# Side-chain preferences of a minibinder against a Weeksellaceae head-tail adaptor protein

The target was a head-tail adaptor protein from Weeksellaceae, or possibly one domain of it.

Target sequence: MLAREYNRLIEIWNKTHVPDGFGGNLPQDVFVKKIWAKITTNAGGKFIDFGIQQFVNPVVFSVRDKKNDISYTENYFIKYQGKQFFIKGINPKGLDKMELNLLCDEGKGL

The binder was a helical miniprotein of 89 residues.

Starting sequence: SPEDEKEVDEFLGVLDDAGVKWLTDLIKKFIKKNPGVDFEKLSNKELKKLFIKFIKKYAKEFDKDDFIDFVEDNGLDVALFIRKIARQQ

The site on the target comprised the strand residues N7, R8, L9, F31, K33, K34, I35, W36, R64 and Y80 and the loop residues A3, R4, Y6, K66 and K67, a mixture of hydrophobic surface and positive charge. All structures and binding effects described here were computed, not measured. Each variant was made from, and compared with, the best design up to that point, called the working design.

## The loop before helix 4

The first edit was D to L at position 63. The starting design could not be placed reliably on the target, so D63 had no assignable partners. The variant ranked about the same and was not kept. Its placement also remained uncertain, suggesting that a hydrophobic side chain here was not enough to settle the interface.

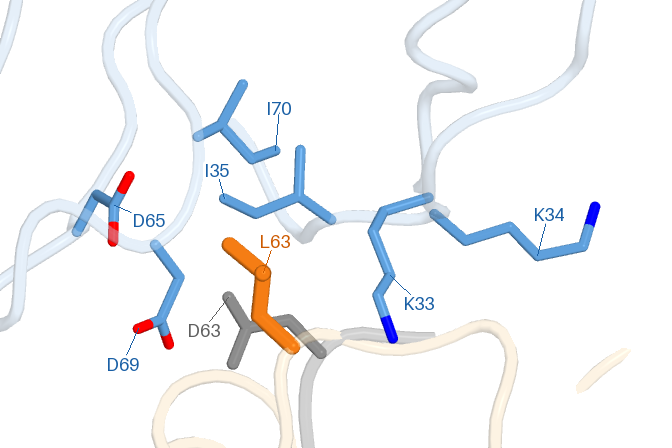
D to L at binder position 63 near target K33, K34 and I35, with the old side chain gray, the new one orange and target residues blue. Only one of the repeated predictions is pictured each time, with dashes for its possible hydrogen bonds; the description keeps to bonds found in a majority of the models.

A more conservative edit, D to N at position 63, replaced the same unplaced aspartate with its neutral amide. Computed binding went down. The negative charge may have been useful against a basic site, but there was no dependable complex in which to check this.

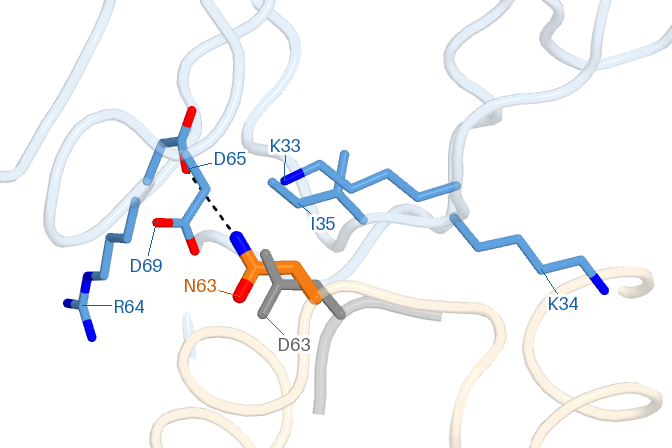
D to N at binder position 63, with target K33, K34, I35 and R64.

The neighbouring edit, F to I at position 62, removed a ring whose contacts were likewise undefined. Predicted affinity increased greatly, and the variant became the working design. The binder now took up a well-defined position, with I62 packed against target K34. The smaller, branched side chain may have let the loop lie along the target strand, against the hydrocarbon part of the lysine.

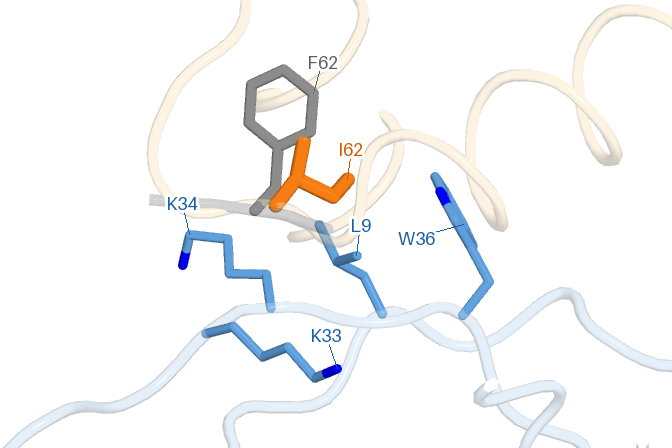
F to I at binder position 62, with target L9, K33, K34 and W36.

## Helices 1 and 2 and the interface loops

In helix 1, F to L at position 11 altered a residue that only grazed target R4. The variant ranked far lower. L11 had no stable target contact, and although binder D69 gained a salt bridge to target R64, binder V14 lost its backbone hydrogen bond to target R8. Binder D16 and F70 also stopped packing on target Y80 and W36, respectively. Such scattered losses suggested that F11 helped position other parts of the binder.

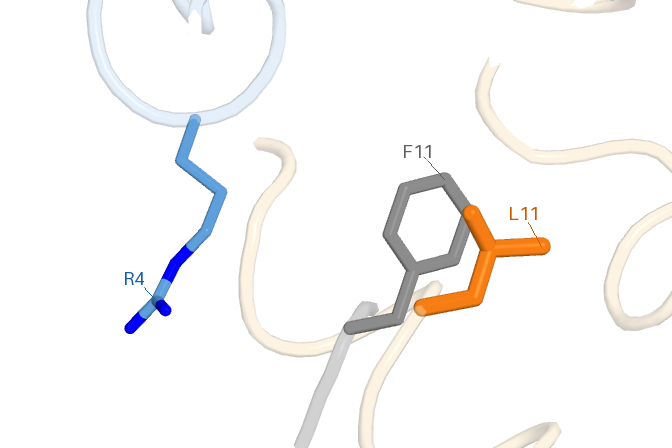
F to L at binder position 11, beside target R4.

The next variant combined D to Y at position 16 with D to Q at position 63. D16 had packed on target R8 and Y80 and hydrogen-bonded to the latter. D63 had lain against target K33 and I35, with a salt bridge to K33 and a backbone hydrogen bond to K34, although it sat near the like charge of target D65. Computed binding fell sharply, and the complex was no longer reliably defined. Added bulk at 16 or lost charge at 63 could have been responsible.

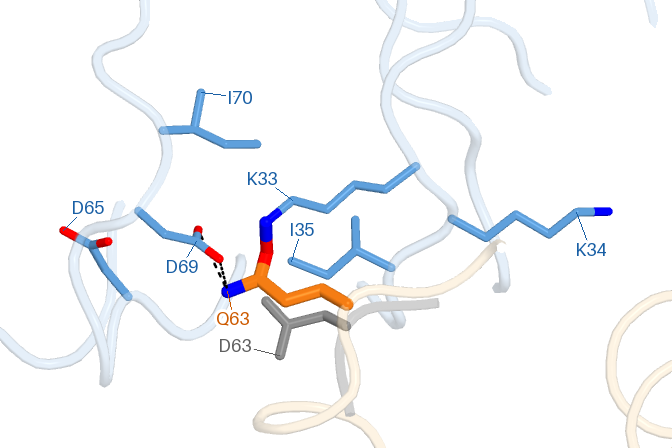
D to Q at binder position 63, with target K33, K34, I35 and D65.

W to F at position 22 was paired with E to D at position 61. W22, in helix 2, had touched target L9, K34 and W36, while E61 had rested on target F31 and shared a backbone hydrogen bond with target K34. The pair was superior by the score, and both edits were carried forward. F22 retained target L9 and K34 but not W36, and D61 kept the glutamate's contacts. Smaller side chains may have fitted more easily around target K34, though neither edit could be credited alone.

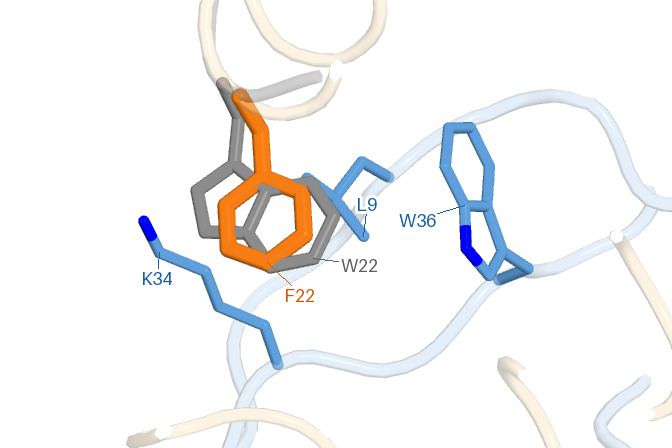
W to F at binder position 22, with target L9, K34 and W36.

## Helix 4 and the backbone pairing beside it

F to N at position 67 put a small amide where a ring had packed on target W36. The ranking hardly moved, and F67 was retained. N67 hydrogen-bonded to that tryptophan, binder F22 regained contact with it, and binder D69 packed on target R64 and K66. Meanwhile, binder D16 left target R8, and binder D61 lost its contacts with target F31 and K34. Gains and losses appeared to cancel.

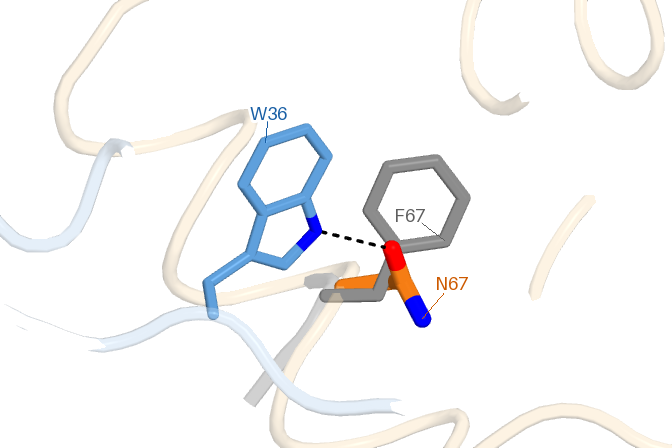
F to N at binder position 67, beside target W36.

D to I at position 61 replaced the aspartate that lay on target F31 and paired with the backbone of target K34. A large decrease in predicted affinity followed. I61 made no lasting contact, binder I62 shifted from target K34 to K33, and binder D63 lost its backbone bond to K34. Farther away, binder D16 left target R8, while binder D69 gained packing on target R64 and K66. A hydrophobic side chain branching close to the backbone probably disfavoured the loop shape needed for pairing.

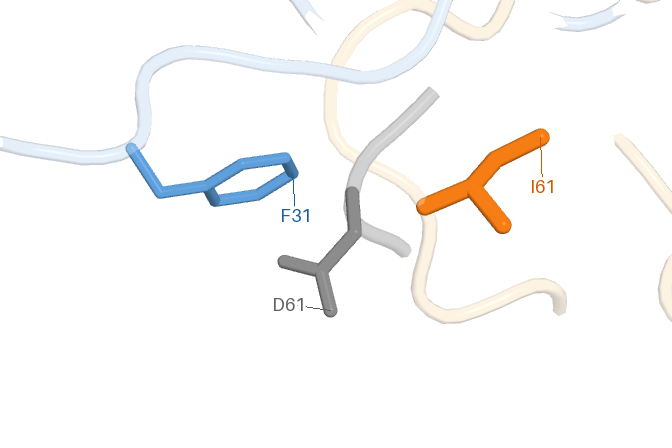
D to I at binder position 61, beside target F31.

D to R at position 69 reversed the charge of a residue that had formed a salt bridge with target K66. Computed binding was essentially unchanged, and the edit was not adopted. R69 packed against target R64 despite their like charges, and binder D16 lost its packing on target Y80. The salt bridge therefore seemed dispensable, or else the new packing compensated for it.

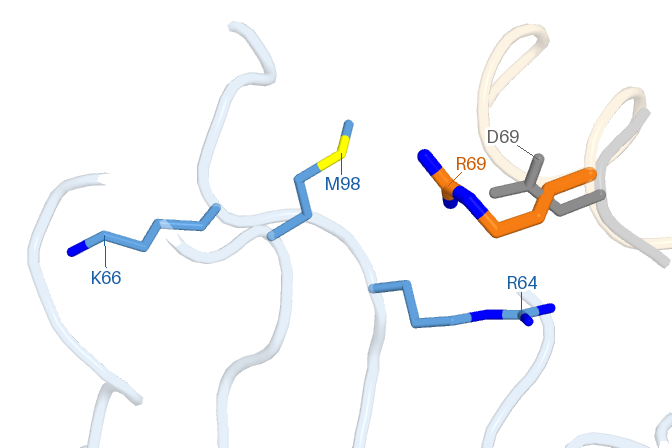
D to R at binder position 69, with target R64 and K66.

D to E at position 61 came together with F to Y at position 67. The old residues had contacted target F31 and K34 in the first case and target W36 in the second. This variant was far inferior by the score. Both new residues preserved those contacts, and E61 added a salt bridge to target K34, but binder I62 no longer packed on that lysine. Binder D63 now lay near target D69 instead of target D65, and binder D69 gained packing on target R64. The longer acid may have drawn the lysine away from I62, although a cost from the tyrosine hydroxyl could not be excluded.

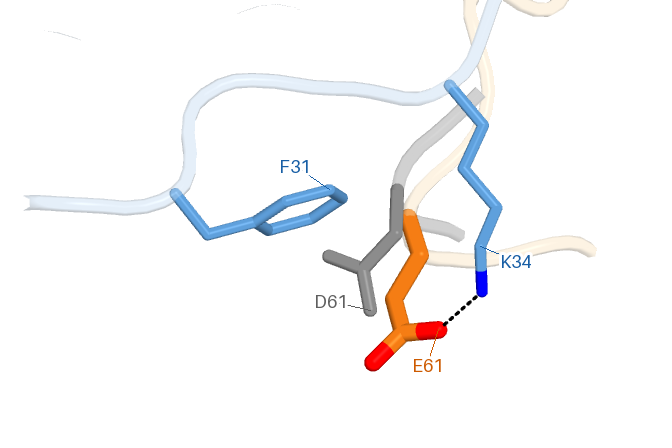
D to E at binder position 61, with target F31 and K34.

D to Q at position 61 again changed the residue bordering target F31 and K34. The variant ranked level with the working design, which kept D61. Q61 preserved both the packing and the backbone bond. Taken with the isoleucine result, this suggested that backbone pairing mattered more here than negative charge.

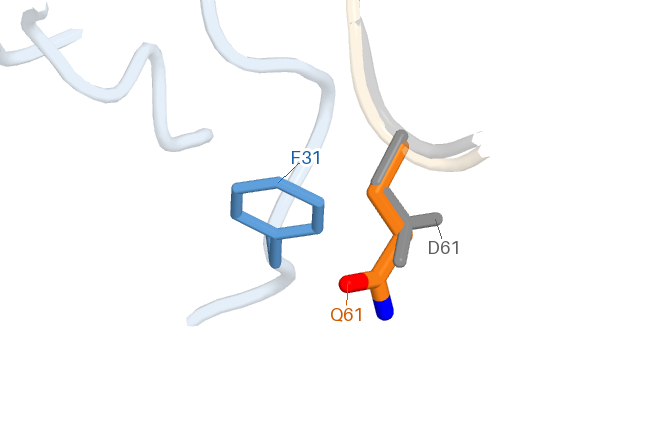
D to Q at binder position 61, beside target F31.

## The target's N-terminal segment and the surface around W36

E to Q at position 10 neutralised a helix 1 residue in marginal contact with target R4. Predicted affinity stayed much the same, and the edit was set aside. Q10 had no persistent partner, consistent with a peripheral position whose charge contributed little.

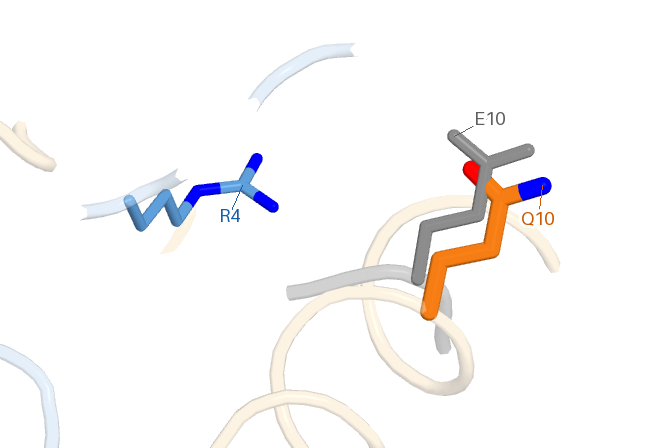
E to Q at binder position 10, beside target R4.

V to Y at position 14 was combined with F to I at position 70. V14 had packed on target R4 and N7 and hydrogen-bonded through its backbone to target R8, while F70 had rested on target W36. The combination ranked lower. Y14 kept the packing and bonded to the backbone of target R4 and E5, but its own backbone bond switched to N7. I70 still touched target W36, whereas binder D73 exchanged its salt bridge with target R64 for packing on A3. The new hydrogen bonds apparently failed to offset these rearrangements, which could not be assigned to either edit.

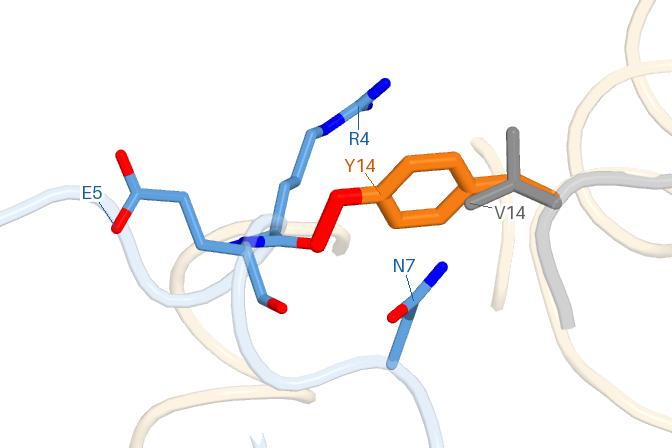
V to Y at binder position 14, with target R4, E5 and N7.

Another variant joined D to P at position 16 with D to T at position 65. D16 had engaged target R8 and Y80, whereas binder D65 had only brushed target K66 and K67. Computed binding went down steeply, leaving no trustworthy placement. Proline restricts the backbone and lacks an amide hydrogen, so it may have distorted the loop, but the edit in helix 4 could also have contributed.

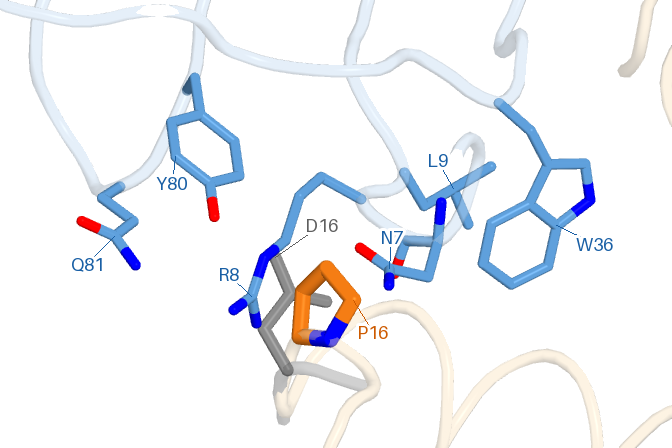
D to P at binder position 16, laid onto the working design's pose, with target R8, L9 and Y80.

G to K at position 13 added a long, basic side chain where glycine had made no regular target contact. The variant was equivalent by the score and was not retained. K13 found no partner either, which probably explained why its charge was tolerated.

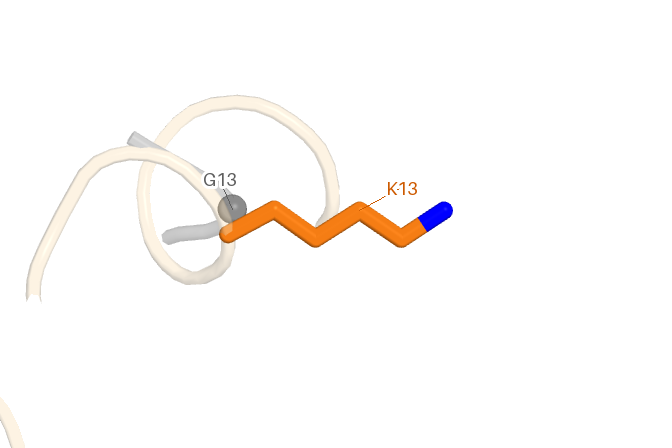
G to K at binder position 13, with no target residue close enough to be drawn.

F to I at position 11 replaced the ring that lightly touched target R4. Predicted affinity decreased. I11 packed on R4 more fully, but binder V14 lost contact with target N7. Because leucine had also ranked lower, the size or flat shape of phenylalanine seemed to provide support that these aliphatic residues could not.

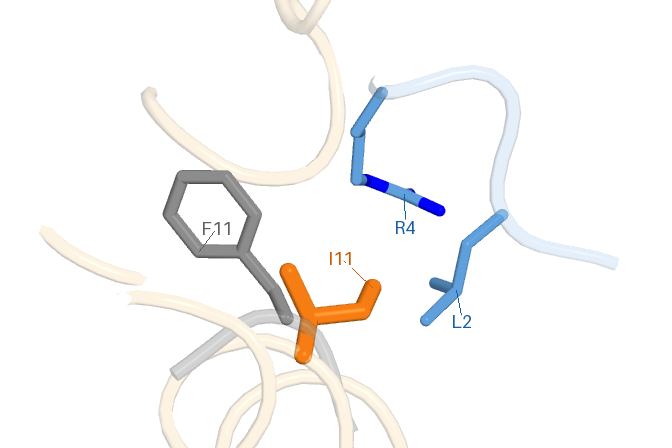
F to I at binder position 11, with target L2 and R4.

F to T at position 70 exchanged a ring lying on target W36 for a small polar side chain. The result was inferior by the score. T70 hydrogen-bonded to target R64 but left W36, and binder F22 lost target K34. Binder V14 gained a backbone bond to target N7, and binder D73 reached target A3. These additions were probably a poor substitute for aromatic packing on the tryptophan.

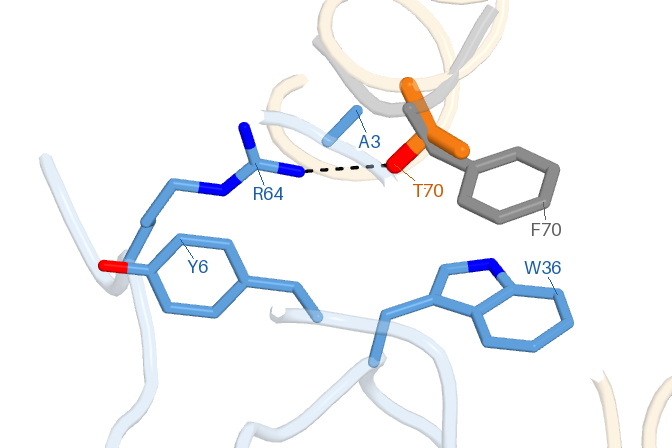
F to T at binder position 70, with target A3, Y6, W36 and R64.

D to N at position 16 removed the charge from the residue that packed on target R8 and Y80 and hydrogen-bonded to Y80. This variant ranked higher and became the working design. N16 stayed against target R8, gave up Y80 and bonded to the backbone of target L9, while binder D69 gained packing on target R64. Unlike a carboxylate, the amide can donate a hydrogen bond, which plausibly suited an exposed backbone carbonyl.

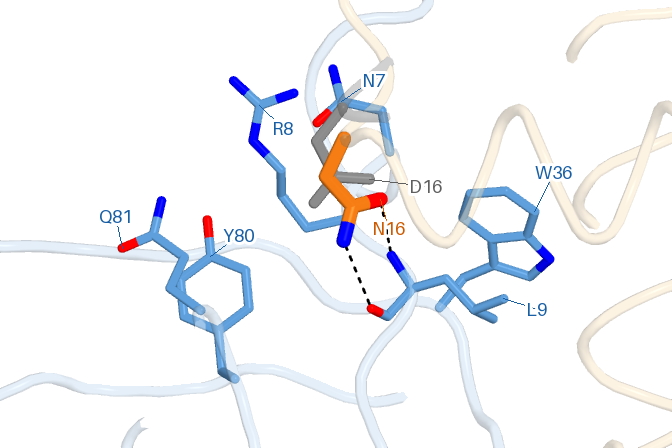
D to N at binder position 16, with target R8, L9 and Y80.

F to R at position 22 was accompanied by D to E at position 69. F22 had packed on target L9 and K34, and binder D69 had lain against target R64 while forming a salt bridge with target K66. Predicted affinity decreased greatly, and the binder's position became uncertain. Placing arginine beside a leucine and a lysine was the likelier cause, since position 69 had tolerated a charge reversal, but the edits were not tested separately.

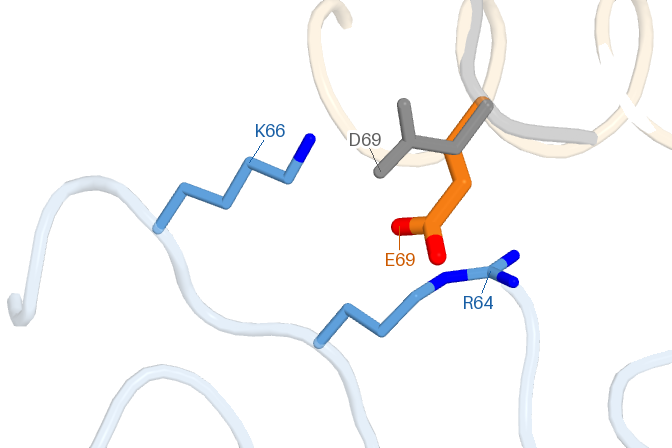
D to E at binder position 69, laid onto the working design's pose, with target R64 and K66.

## The whole interface

The best design carried F to I at position 62, W to F at position 22, E to D at position 61 and D to N at position 16. It ranked far higher than the start and had a confidently predicted interface.

Final sequence: SPEDEKEVDEFLGVLNDAGVKFLTDLIKKFIKKNPGVDFEKLSNKELKKLFIKFIKKYAKDIDKDDFIDFVEDNGLDVALFIRKIARQQ

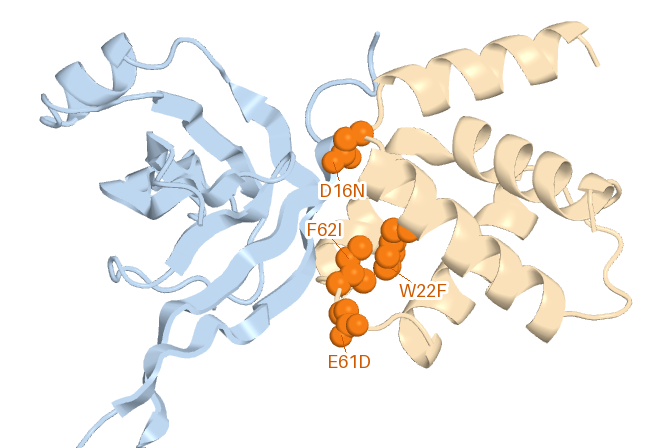
The final complex, with the target pale blue, the binder pale orange and side chains that differ from the start as orange spheres.

The predictions favoured a binder loop paired with the backbone of target K34. This arrangement used a polar residue such as D or Q at position 61, I at 62, and D at 63 facing target K33. Nearby, they favoured N at binder position 16 to reach the backbone of target L9, and the best design covered target L9 and K34 with F22. In helix 1, F11 appeared to support the interface indirectly, while V14 and the adjacent L15 met target R4, N7 and R8.

Helix 4 placed D66, F67 and F70 against target W36, with the ring apparently more important at 70 than at 67. Binder D66 and D73 formed salt bridges with target R64, although neither was varied. Positions 10, 13 and 69 tolerated changes of charge.

The predictions argued against L or I at binder position 11, I at 61, F at 62, N at 63 and T at 70. Y or P at 16 and R at 22 were also suspect, though seen only in paired edits. Overall, computed binding favoured preserving backbone pairing and hydrophobic packing over adding polar contacts at their expense.